A minibinder against an alphaproteobacterial HTH domain-containing protein

The binder covered a largely hydrophobic helix face and a neighbouring strand on the target, an HTH domain-containing protein from Alphaproteobacteria. All structures and binding effects described here were computed, not measured.

Target sequence: MAEVKIHVDRLEDMASRFTAAWKKAEAGEAVDERHLSFESWSALTQALSVKRLELLKWLNAHEEPSIRSLSKSLHRDYRRVHEDVQILRTAGLIAGDSLHVECDRIHTEIAL

Starting binder sequence: SAEELLEEFFEQISILANTDDPEIKEKARERIEELADKLGKFLEKKKYEYRFIDSSGGLLVKISNIQ

A model of the two together, with the target as the first chain:
Amino acid sequence: MAEVKIHVDRLEDMASRFTAAWKKAEAGEAVDERHLSFESWSALTQALSVKRLELLKWLNAHEEPSIRSLSKSLHRDYRRVHEDVQILRTAGLIAGDSLHVECDRIHTEIAL
Amino acid sequence: SAEELLEEFFEQISILANTDDPEIKEKARERIEELADKLGKFLEKKKYEYRFIDSSGGLLVKISNIQ
């Protein structure tokens, strides 16, 4: 099971999280962590829109052989679906060479 | 040394966080990715990824020292 933890925090917090993981690895601990961090809620929602999350959920539950097939299944415009897939690949949520979803679970905690 | 790499890593993060100049931001992002790669190689691990998603400030960090 692969989990991605989503954060909205400062760049310094992101750096501290990276160095903490790096120091654990230096000490000989096994480390397997996946983090997706954004500087703001605006940045998060621009990257992980409702439509893009729905697309991820669909791909996690269904096999699709192509972006064209996916767009037909979602009843969405091909160019828009292609764009969503490319953004999700850049974010590391979809594999770069297939339509495989890279995680089974997205975890986030919202502090008010 | 690893300590020197970590010091520069945080310096570049501070630059990225405190500048409005897009060219300076991009250079800082590139250097941050280089430093993260060097830090990963310092540990001899093979599965490491520290990658900025785009100019909106998204950051993907994936760290693994398991083969």

The starting binder laid two helices against the target's helix, around target F18 and W22, and paired its second strand with the target's strand.

1. Introducing I63L into the binder decreased its predicted affinity. In the second strand, I63 had packed against target A21 and V31 and formed a backbone hydrogen bond with target E33. With leucine, no reliable binding arrangement emerged. Leucine is just as large but branches farther from the backbone, so shape probably mattered. The starting design was kept.

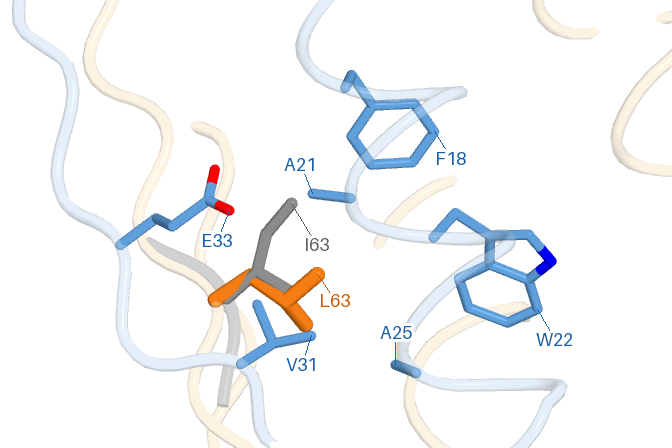
I63L near target F18, A21, V31 and E33, with the old side chain gray, the new one orange and the target's residues blue. These views use one predicted model apiece and draw its polar contacts as dashes; the description keeps to bonds found in a majority of the models.

2. When I63T was modelled, it came out about level with the best design so far and was not adopted. The binder shifted, and T63 lay against target F18. Binder L59 and V61 lost their backbone bonds to the target's strand, while K47 and E49 formed new ones. One pairing may have compensated for the other.

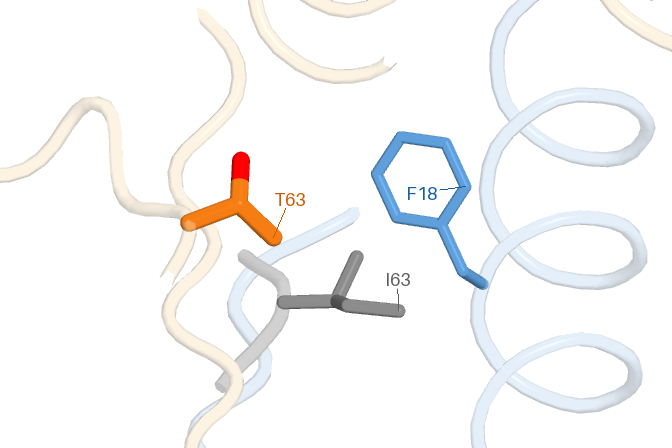
I63T beside target F18, with the old binder laid onto the new pose.

3. With L16V and I66V together, the binder was predicted to bind worse. In the first helix, V16 still touched target L11, as leucine had. In the second strand, V66 reached target A30 and D32, where isoleucine had made no steady contact. These contacts did not explain the decline, and both substitutions were dropped.

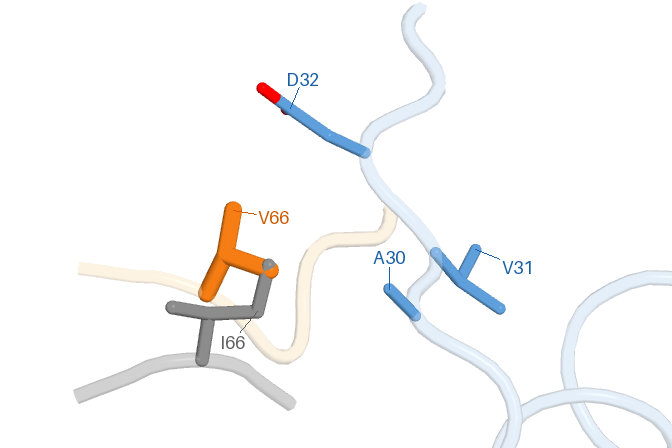
I66V with target A30, V31 and D32.

4. F10Y was roughly neutral for predicted binding. Tyrosine preserved this first-helix position's packing against target A15 and T19 and added a hydrogen bond to T19. Such a bond replaces bonds to water, which may be why it brought no net gain. Phenylalanine stayed.

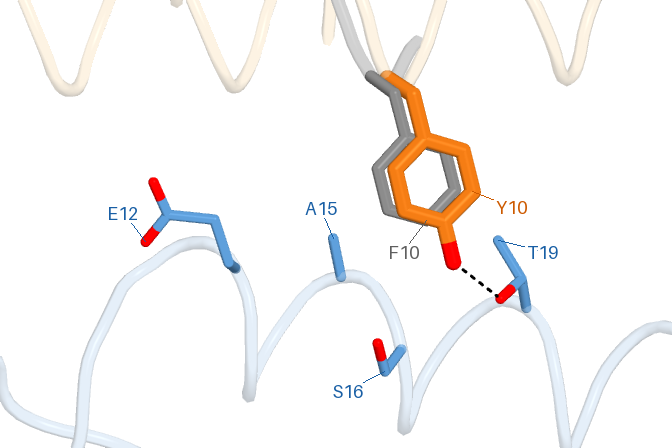
F10Y near target E12, A15, S16 and T19.

5. Introducing I63A sharply decreased predicted affinity, and the variant was discarded. No convincing complex formed, presumably because a methyl group could not fill isoleucine's place against target A21 and V31. Of the replacements tried here, only threonine held level, and it shares isoleucine's strand-favoring branch at the beta carbon.

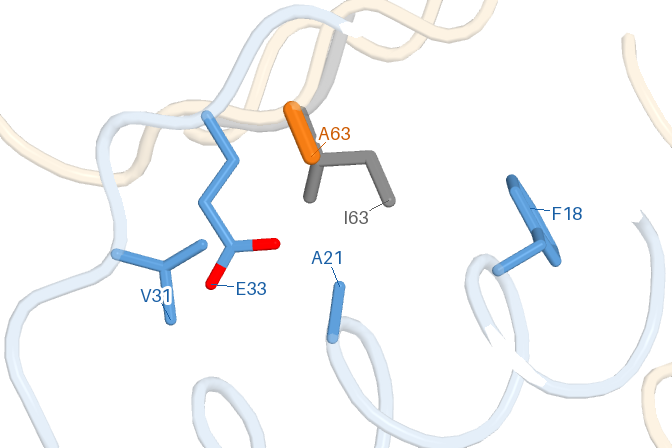
I63A among target F18, A21, V31 and E33.

6. L39F came out behind the best design so far in the predictions. From the second helix, L39 had packed against target F18 and W22, with its backbone hydrogen-bonded to W22. The variant had no dependable placement, suggesting that a rigid ring fitted poorly beside these aromatics. Leucine was retained.

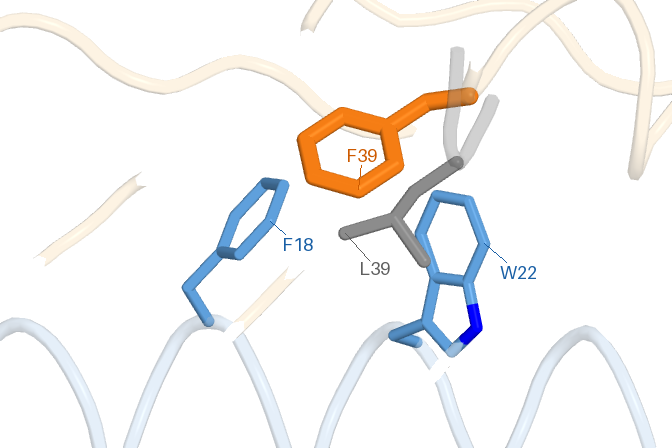
L39F beside target F18 and W22.

7. As for F9I with L43M, the modelled binder ended up binding worse. F9, in the first helix, had covered target A15, F18 and T19, while the loop residue L43 had touched target W22, A25 and E26. The new complex was too uncertain to interpret. Losing the ring could have cost packing, but either substitution might have been responsible, and neither was kept.

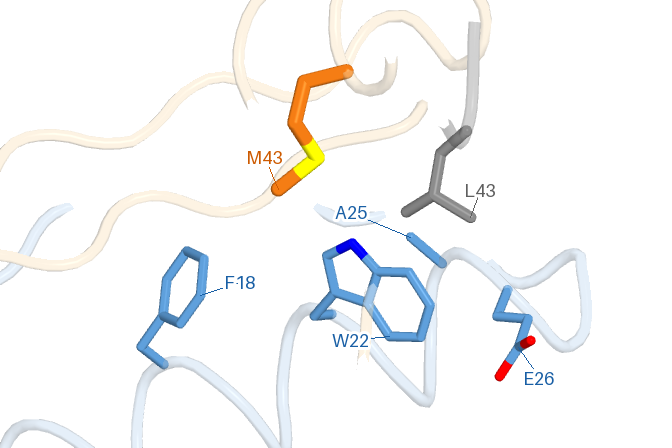
L43M near target F18, W22, A25 and E26, with the variant laid onto the earlier design's pose.

8. The pair L43K and G57Y was a loss for predicted binding and was set aside. Lysine put a charge where leucine had met target W22. Tyrosine added bulk to a loop where glycine had only grazed target M14 and S37 to E39. Either could have disturbed the fit, and the model settled on no clear arrangement.

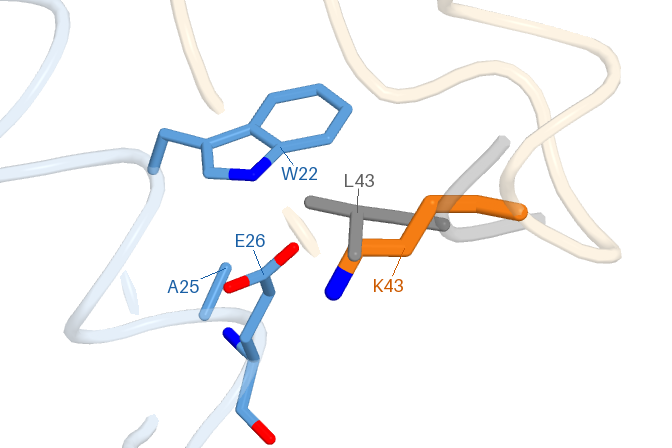
L43K with target W22, A25 and E26.

9. Introducing Y50R and L60E greatly decreased predicted affinity. Y50, in the first strand, had packed against target F18, while L60, in the second, had only brushed target H35, L36, A91 and G92. No trustworthy complex remained. Charges are costly to shield from water, a plausible difficulty at either site. Both substitutions were rejected.

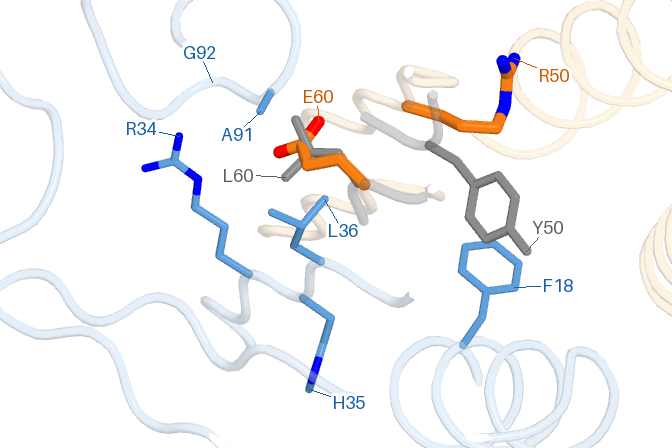
L60E and Y50R near target F18, R34, H35, L36, A91 and G92.

10. Tested computationally, L6F with L39A fell behind the best design so far. L6, in the first helix, had touched target T19 and W22, and L39 had also rested on W22. Enlarging one while shrinking the other left the binder's placement unresolved. Their effects could not be separated, and both leucines stayed.

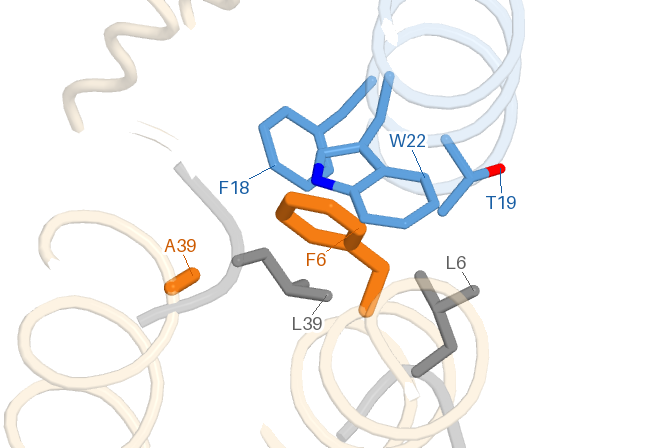
L6F and L39A near target F18, T19 and W22, with the variant laid onto the earlier design's pose.

11. With L39N, the binder was expected to bind worse, and the starting design remained in place. Asparagine offered a polar amide where leucine had packed against target F18 and W22, and no reliable complex emerged. Taken together, the variants at this position suggested a need for both leucine's shape and its hydrophobicity.

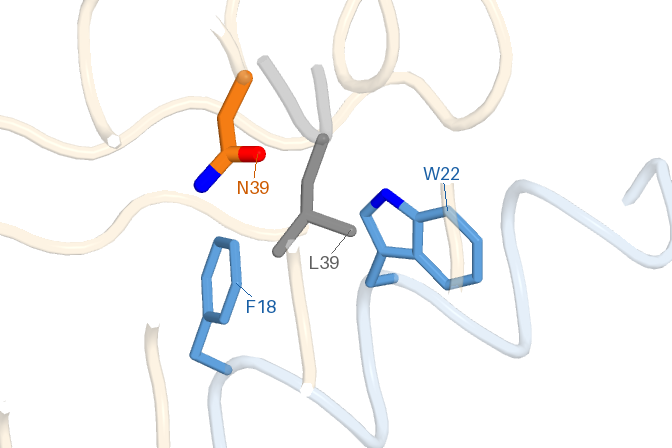
L39N beside target F18 and W22, with the variant laid onto the earlier design's pose.

12. K46I with R51K was a gain for predicted binding and became the best design so far. Both sat in the first strand. K46 had lacked steady contacts, whereas I46 packed against target A25 and V31, a nonpolar spot suited to isoleucine. R51 had merely skimmed target R89 and T90. K51 packed against target L36 and A91, hydrogen-bonded to the backbone of T90, and paired its backbone with target H35 and S37.

The binder also shifted: its K45 and K47 made backbone bonds to target V31, while L59 lost its bond to target S37, and A36 and Y50 left target F18. The new strand pairing may have contributed, but neither substitution could be credited alone.

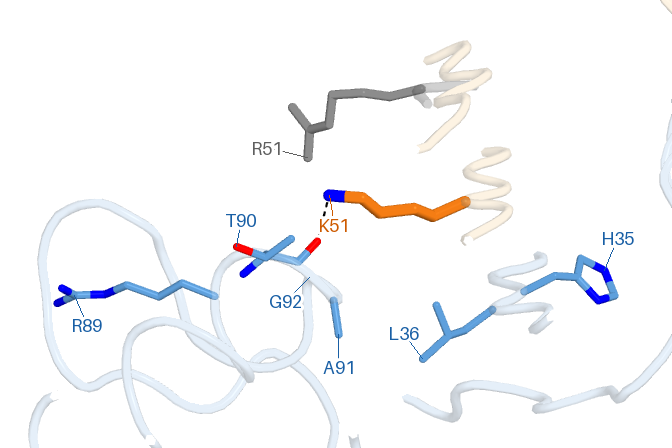
R51K near target H35, L36 and R89 to G92, with the old binder laid onto the new pose.

13. Introducing F10H and E26A increased predicted affinity, and both were carried forward. In the shifted complex, F10 had packed against target A15. Histidine kept that contact and added a hydrogen bond to target T19, while binder A36 regained target F18. Binder position 26, in the second helix, made no steady contact before or after. The new bond may have helped, but tyrosine had made one without benefit, and an indirect effect of E26A remained possible.

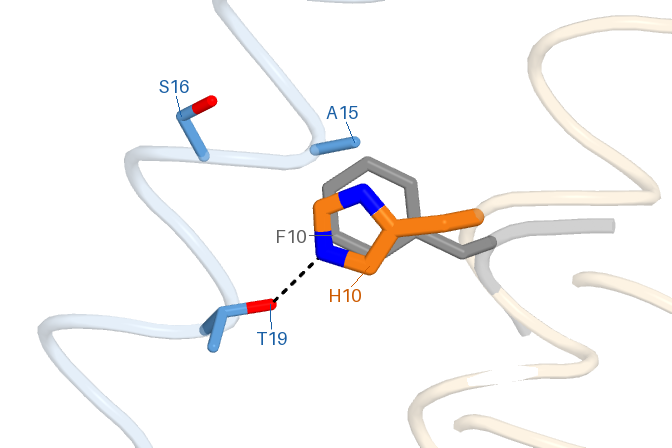
F10H with target A15, S16 and T19.

14. When Y48K and L59Y were modelled together, they came out behind the best design so far and were dropped. Y48, in the first strand, had packed against target F18, A21, E33 and H35 and hydrogen-bonded to the backbone of F18. Lysine kept only the F18 packing. In the loop, position 59 exchanged target M14 for packing and a hydrogen bond at target T90. Binder Y50 also lost hydrogen bonds to target R17 and S37, and K45 lost its backbone bond to target V31. Removing the well-seated Y48 ring was a plausible cause, though it was not isolated.

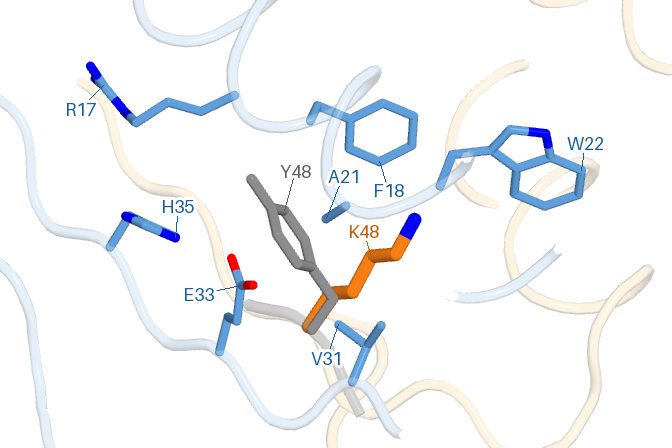
Y48K among target R17, F18, A21, W22, V31, E33 and H35.

15. As for F9W, the binder ended up with better predicted binding, and the substitution was kept. Tryptophan touched target A15 and F18, as phenylalanine had, while binder L6 moved from target W22 to F18. With no other substitution present, the gain belonged to W9, whose larger ring probably covered this hydrophobic patch more fully.

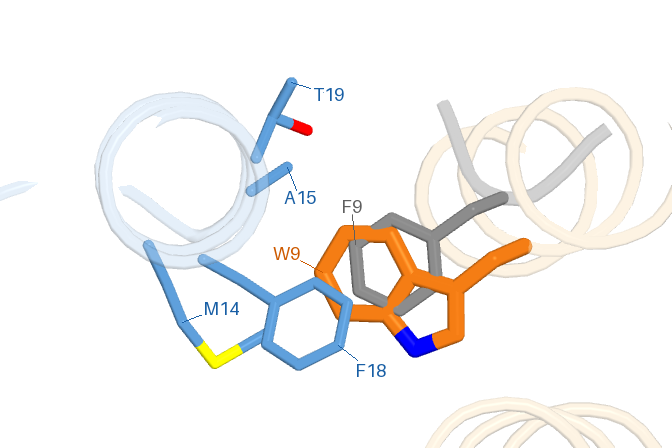
F9W near target M14, A15, F18 and T19.

16. W9L with I46L was a large loss for predicted binding and was rejected. The pair removed the ring over target A15 and F18 and altered the branching against target A25 and V31. No credible complex remained. The result was consistent with a preference for an aromatic at binder position 9, although I46L could equally have been responsible.

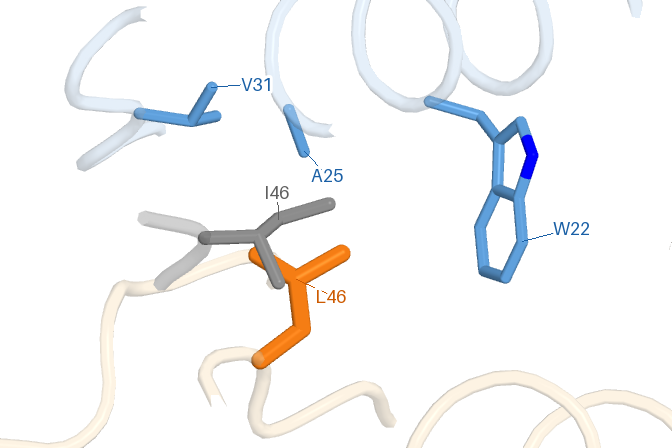
I46L near target W22, A25 and V31.

The best design overall was variant 15, which carried F9W, F10H, E26A, K46I and R51K. It was predicted to bind far better than the starting design, with a confidently modelled interface.

Final binder sequence: SAEELLEEWHEQISILANTDDPEIKAKARERIEELADKLGKFLEKIKYEYKFIDSSGGLLVKISNIQ

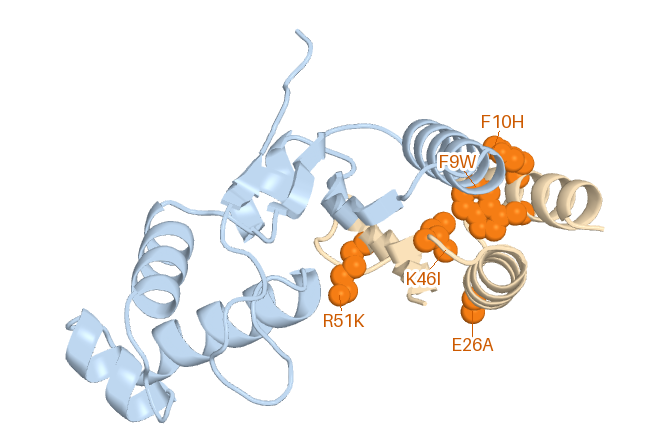
The final complex, with the target pale blue, the binder pale orange and side chains that differ from the start as orange spheres.

The predictions favored hydrophobic cover along the target's helix: tryptophan at binder position 9 over target A15 and F18, and leucine at 39 against target F18 and W22. Binder L43 lay against target W22 and A25, while I13 and L16 covered target L11. The best design also had histidine at 10, bonding to target T19, and isoleucine at 46, against target A25 and V31, though each arrived with another substitution.

Along the target's strand, the favored arrangement paired binder K45 to I53 with the backbone of target V31 to E39. Binder Y48 and Y50 supplied both aromatic packing and hydrogen bonds, K51 reached target A91, and E49 formed a salt bridge with target R34. The predictions argued against phenylalanine or asparagine at binder position 39 and, in the starting arrangement, leucine or alanine at 63. Less certainly, because these were tested only in pairs, they disfavored removing the ring at 9 or placing charges at 43, 48, 50 or 60.